Target, a response regulatory domain-containing protein from Sphingomonadaceae: MLVIEDDIDCAEELAELLESYDMTVRVAHDLSSARARAAEQEFDVALVDLALGQENGLEVAQEWHREGRFVVLLTGSSPGEVDMAGFTGAPPPVMRKPVDVRELRSLIAPD

Starting design, a 76-residue minibinder: NALRRALRHTQYQLRDNARRRRDHQDVMDRAMREWRRRDPEKARELRMVMRLATRWFDSIDRRLSRKERRLERLLA

This is the structural model for those sequences.
Amino acid sequence: MLVIEDDIDCAEELAELLESYDMTVRVAHDLSSARARAAEQEFDVALVDLALGQENGLEVAQEWHREGRFVVLLTGSSPGEVDMAGFTGAPPPVMRKPVDVRELRSLIAPD
Amino acid sequence: NALRRALRHTQYQLRDNARRRRDHQDVMDRAMREWRRRDPEKARELRMVMRLATRWFDSIDRRLSRKERRLERLLA
């Protein structure tokens, strides 16, 4: 799993929580490192915070989604306010922060 | 009037974030009272969830507060 979140403390706490569920988590704090992490190793899912400081996570999320990769969008605002126009096909899931861990686990490993 | 609408929306988002923080804390406090003695591993998980949520609410508040100040300056 790849987590893209610019707030270092939030990213570390989320990674620790996900690792407690036996997930392998890699973290990126900006778009540059997110692309580098993705190029270094494949990921089964990416959690993309749409607000990355002065950057917008939508561009990388749209790119990976178009490539057929599984992305989940994280937003601090209402999910209905997220601009979904740039996504092709079935849109990715959107979760409002704070993320409900049970909902996240269901999305990642639906049984 | 676009700036004034954006300022009012940002102010709403700040109030909504504060309400969501309080509601979340109430839910977590109830869950913690139920699980603290009954299942220590579940209680540990809830503490992790509560810490993460607090950091996310703080992060959202900081971002919205900066946006509010910027909009107020532009309208002055």

The site includes a target helix bearing acidic D9, E13 and E16 alongside C10, L14, L17 and Y21. Nearby are acidic loop residues D6 and D7 and the stretch R96, K97, P98, V99. The binder's second helix makes most of the contacts, while its first reaches target E81, R96 and K97. All structures and binding outcomes here are computational estimates, and none has been measured.

What happens if the binder's first helix takes D16G and R20K? The pair is predicted to impair binding severely. Binder D16 had a salt bridge with target R96, and R20 lay against R96 while hydrogen bonding to the K97 backbone. Glycine cannot form that bridge and tends to loosen helices, but the variant has no reliable placement to confirm either effect.

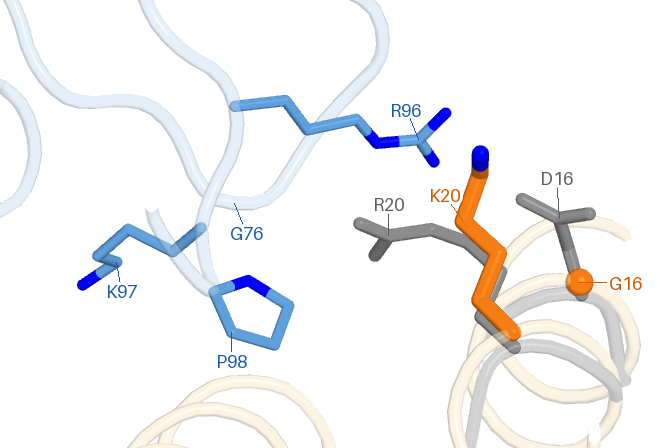
D16G and R20K overlaid on the earlier pose near target R96 and K97, with old side chains gray, new ones orange and target residues blue. These views use one predicted model apiece and draw its polar contacts as dashes; only those that persist from model to model count as bonds in the text.

How do E45M and R51Y fare in the second helix? This variant is predicted to bind far worse. Binder E45 hydrogen bonded to target Y21, and R51 paired with target E13. Both charges disappear, which may explain why no dependable pose emerges.

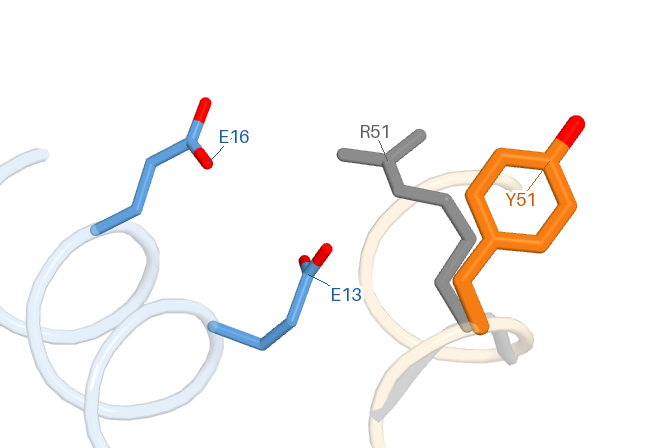
R51Y superimposed on the earlier pose, beside target E13 and E16.

Suppose two arginines become hydrophobic, through R20M and R63L? The step is predicted to destabilize the complex greatly, leaving its geometry uncertain. Both arginines sat near positive target residues, so removing their charge might seem helpful. However, binder R20's hydrogen bond to the target backbone and R63's salt bridge with target D6 are beyond these replacements.

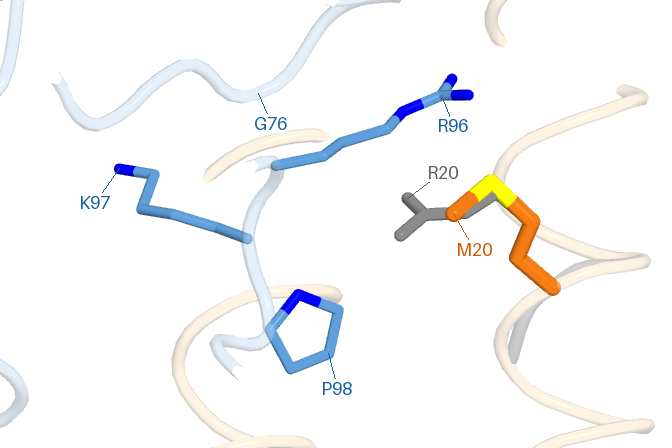
R20M set on the earlier pose, near target R96, K97 and P98.

What about R20K together with A53G? Again, binding is predicted to be much worse, with no trustworthy pose. Lysine keeps the charge but lacks arginine's broad hydrogen-bonding tip, and glycine removes the methyl group that binder A53 rested on target P98. Either could matter.

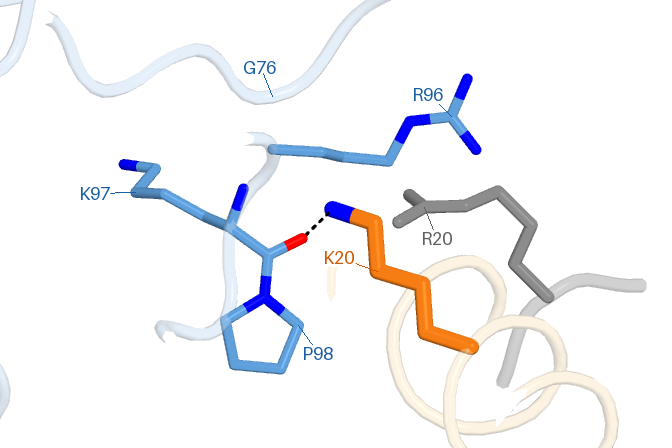
R20K with target G76, R96, K97 and P98.

Can the second helix accept F57Y and S59P? Together they are predicted to impair binding heavily. Binder F57 lay against target P98, while S59 only grazed target D7 and C10. Proline disrupts a helix's backbone hydrogen bonds, making it a plausible cause, though the pose is unresolved and tyrosine is not tested alone.

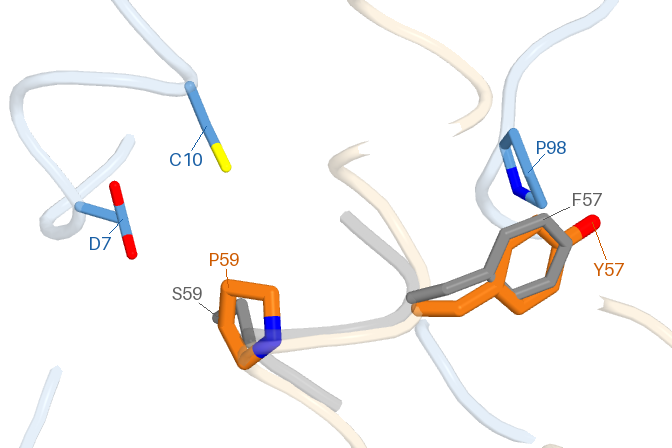
F57Y and S59P overlaid on the earlier pose, with target D7, C10 and P98.

What follows from A53V and R55E? The design is predicted to bind far worse and cannot be placed reliably. Binder R55 formed salt bridges with target D9 and E13, which would probably repel a glutamate. Valine also adds bulk where alanine met target P98.

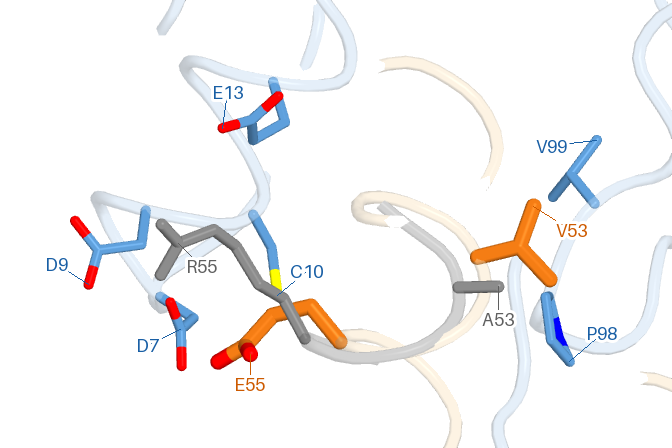
A53V and R55E on the earlier pose, near target D9, E13 and P98.

And if tryptophan enters one position and leaves another, with E45W and W56Q? This step is predicted to improve binding and becomes the running best. Binder W45 keeps the hydrogen bond and contact with target Y21. W56 had touched target C10, L14 and K97 through V99 and hydrogen bonded to E5. Q56 gives up E5 and L14 but stays against C10, K97 and P98, and hydrogen bonds to the V99 backbone. Binder L52 also loses target C10. A smaller side chain may fit better at 56, although the edits are not separated.

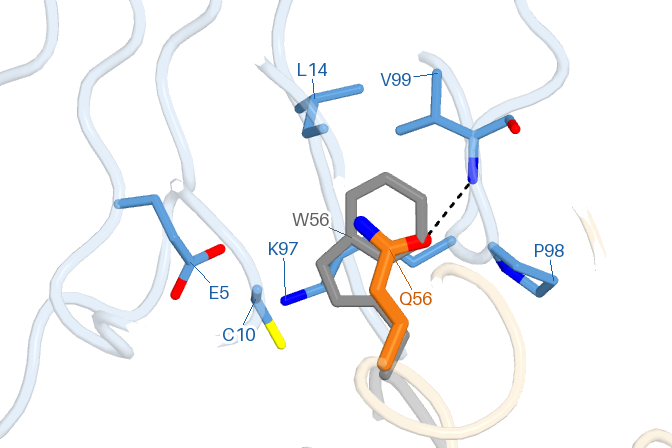
W56Q among target E5, C10, L14, K97, P98 and V99.

From this new design, what do W45A and R55W do? They are predicted to destabilize the complex sharply, and no clear pose remains. Alanine cannot supply the hydrogen bond to target Y21. Tryptophan replaces binder R55's salt bridge to target D9 with a bulky, uncharged ring that may suit this acidic surface poorly.

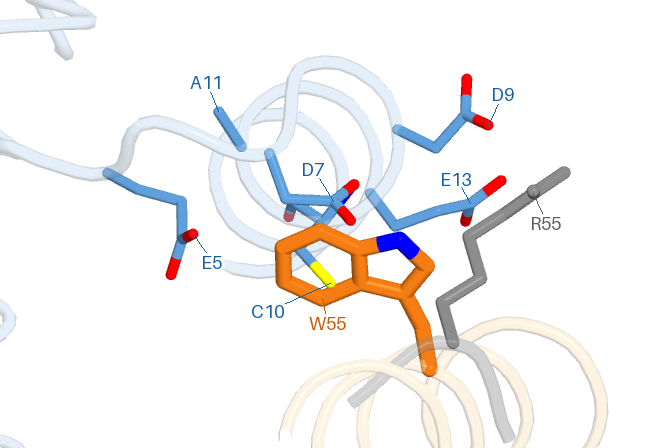
R55W superimposed on the earlier pose, near target D9, C10 and E13.

How about A18N in the first helix with Q56E in the second? The pair is predicted to bind much worse, with its placement uncertain. Binder A18 had no steady target contact, though asparagine is less favorable in a helix. Glutamate at 56 cannot donate a hydrogen bond to the target's V99 backbone, and its charge may be costly in a partly enclosed spot.

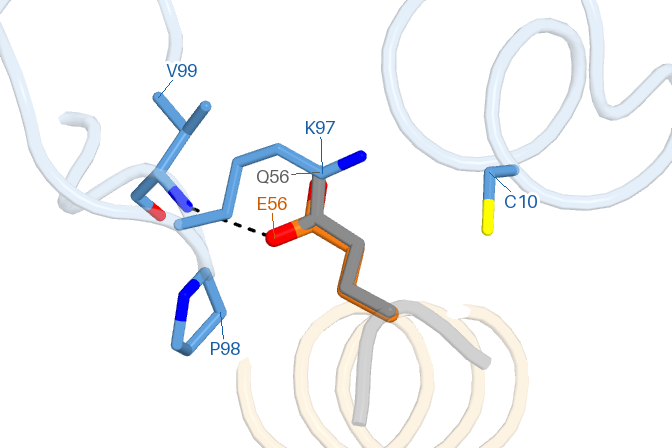
Q56E with target C10, K97, P98 and V99.

Do the conservative edits D16E and F57L make a difference? They are predicted to impair binding. Yet the binder's new E16 still forms a salt bridge with target R96, and L57 still meets target P98. The contacts do not explain the decline.

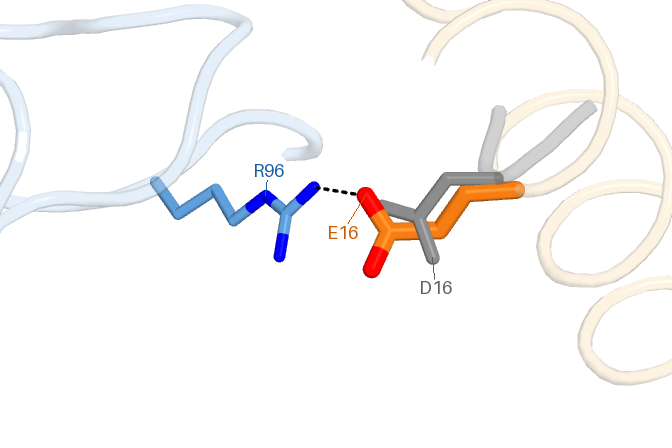
D16E beside target R96.

What if tyrosine replaces two arginines, in R20Y and R51Y? Binding is predicted to be far worse, and the model offers no firm pose. Binder R20 had reached the target's K97 backbone, and R51 had paired with target E13. This is the second large setback involving R51Y, but it has a partner edit both times.

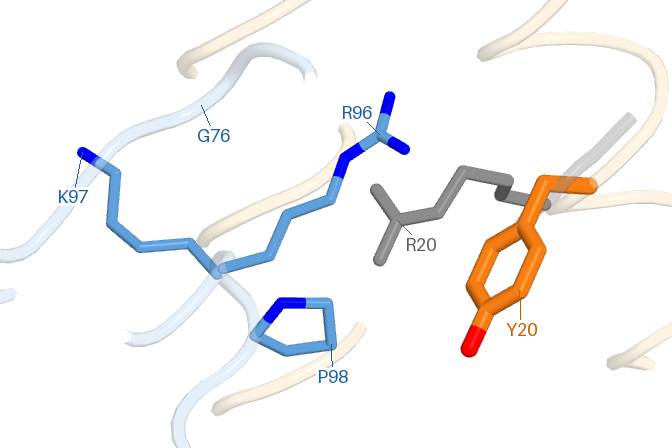
R20Y overlaid on the earlier pose, near target R96 and K97.

Where do W45E and R55K lead? They are predicted to stabilize the complex, and both pass into the running best. Binder position 45 returns to glutamate, still touching and hydrogen bonding to target Y21, so that contact does not require tryptophan. R55 had lain against target D9 and C10, with a salt bridge to D9. K55 lies against D9 and E13 without a bridge. Its positive charge should still suit these acids, but the contacts do not show why the pair helps.

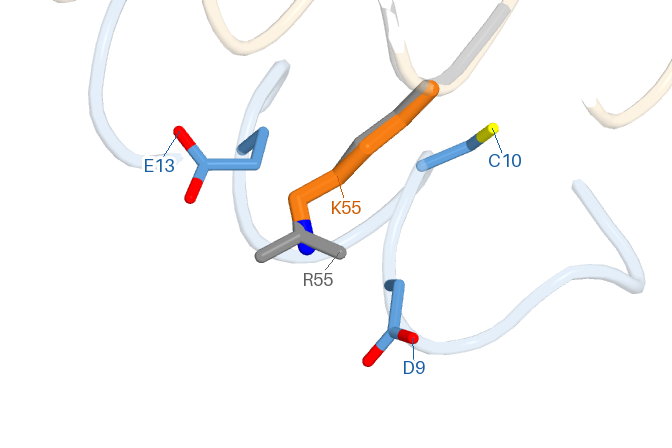
R55K beside target D9, C10 and E13.

What comes of M48D with A53G? The variant is predicted to bind worse. Binder M48 had spread over target E16, L17 and S20, whereas the short, charged aspartate only brushes E13 and L17. G53 nearly loses target P98. Binder R51 and L52 gain contact with target E13 and L17 respectively, but this apparently fails to replace the lost nonpolar packing.

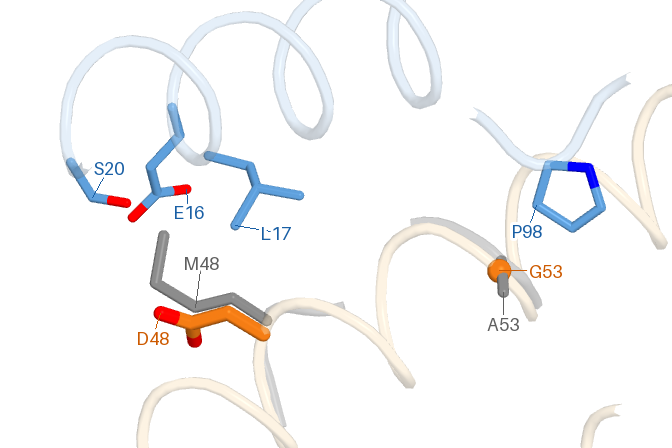
M48D and A53G with target E16, L17, S20 and P98.

How does the design respond to R20H and R63N? Binding is predicted to stay about the same, so the running best is retained. Binder H20 trades the hydrogen bond to the target's K97 backbone for one to R96. N63 loses the salt bridge to target D6 and the hydrogen bond to the A51 backbone, keeping only a faint touch on A51. Binder R51 gains contact with target E13. Relief from repulsion near target R96 and K97 may offset the losses, so these two arginines are replaceable in this combination.

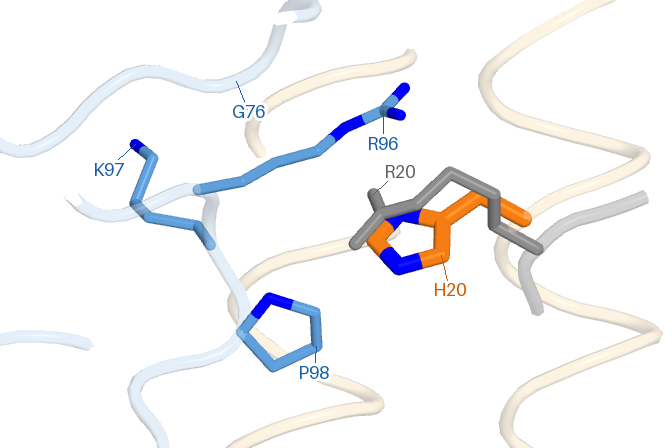
R20H near target G76, R96, K97 and P98.

What about the neighboring edits R51D and L52T? They are predicted to impair binding. Binder D51 loses arginine's salt bridge and hardly reaches target E13. T52 keeps leucine's contacts with target E13 and L14, adding L17 and a hydrogen bond to the E13 backbone. Other contacts shift: binder R63 gains a salt bridge to target D49, for example, while V49 loses target L17. Placing an acid near E13 plausibly outweighs the gains.

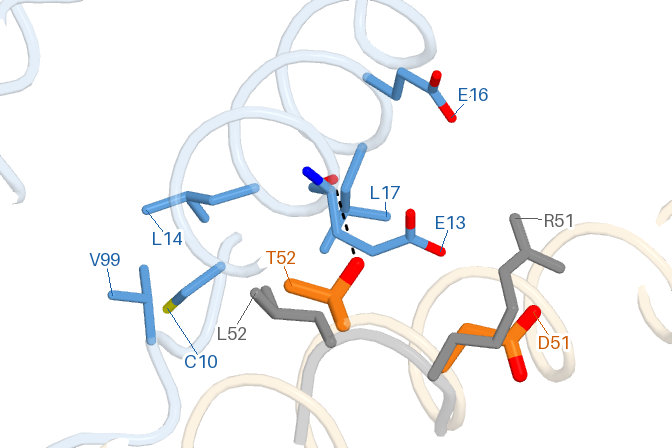
R51D and L52T near target E13, L14, E16 and L17.

Suppose the edits are L52D and R63Y? These are predicted to destabilize the complex severely, with no credible pose. Aspartate puts a negative charge where binder L52 met target E13 and hydrophobic L14, a likely mismatch. Tyrosine also forfeits binder R63's salt bridge to target D6.

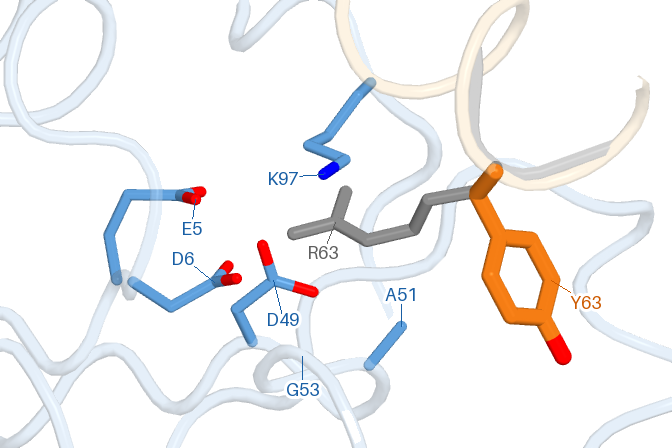
R63Y set on the earlier pose, near target D6, A51 and K97.

What happens with L46I and Q56T? The design is predicted to bind better and becomes the running best. Binder position 46 has no steady target contact before or after. T56 stays against target K97 and P98 but gives up C10 and the V99 backbone hydrogen bond. Meanwhile, binder K55 moves from target E13 to C10, S59 settles against target D7, and R51 gains contact with E13. The smaller threonine may let the helix seat better, though isoleucine could contribute indirectly.

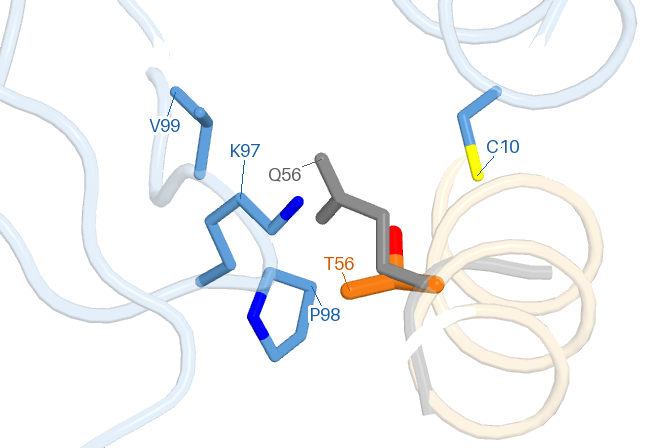
Q56T with target C10, K97, P98 and V99.

How do F57M and R63N fare on that design? They are predicted to impair binding greatly, leaving the pose undetermined. The binder loses the aromatic ring against target P98 and the arginine paired with target D6. R63N was tolerated earlier, which casts suspicion on F57M, but the partner edit and background differ.

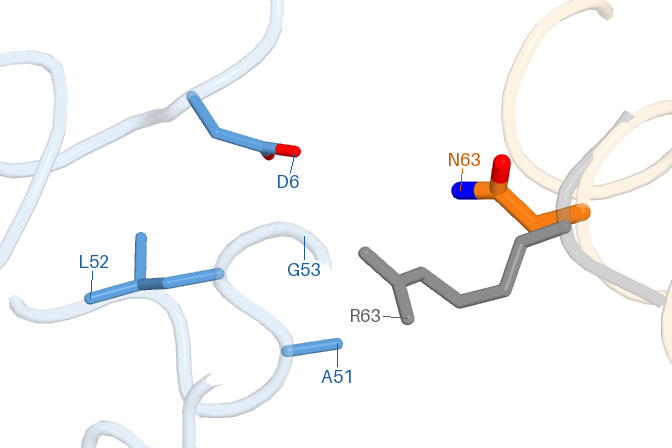
R63N overlaid on the earlier pose, near target D6, A51 and G53.

The overall best design carries L46I, R55K and W56T relative to the start. It is predicted to bind far better than the starting design, with a confidently modelled interface.

Its sequence is: NALRRALRHTQYQLRDNARRRRDHQDVMDRAMREWRRRDPEKAREIRMVMRLATKTFDSIDRRLSRKERRLERLLA

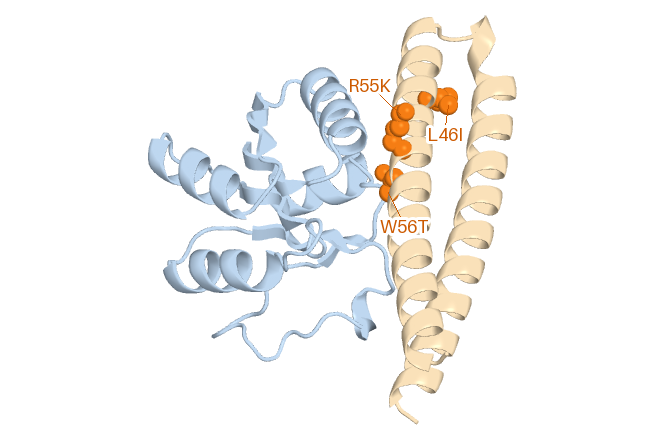
The whole final complex, with the target pale blue, the binder pale orange and side chains that differ from the start as orange spheres.

What does this target want from a binder? Because the edits came in pairs, individual preferences remain inferences. The predictions favor positive side chains along its acidic face: binder R51 by target E13 and E16, K55 by D9, R62 by D7 and R63 by D6. They favor nonpolar packing from binder M48, V49 and L52 around target L14 and L17, and from A53 and F57 against target P98. At binder 56, smaller uncharged polar residues appear preferable to tryptophan.

At the edges, the favored designs keep a hydrogen-bonding side chain at binder 45 for target Y21, D16 for target R96, and H9 and Q13 for target E81. Binder 20 works with arginine, or with histidine alongside N63. The predictions argue against acids at binder 48, 51, 52, 55 and 56, aromatic rings at 51 and 55, replacing F57, and glycine or proline within the contacting helices.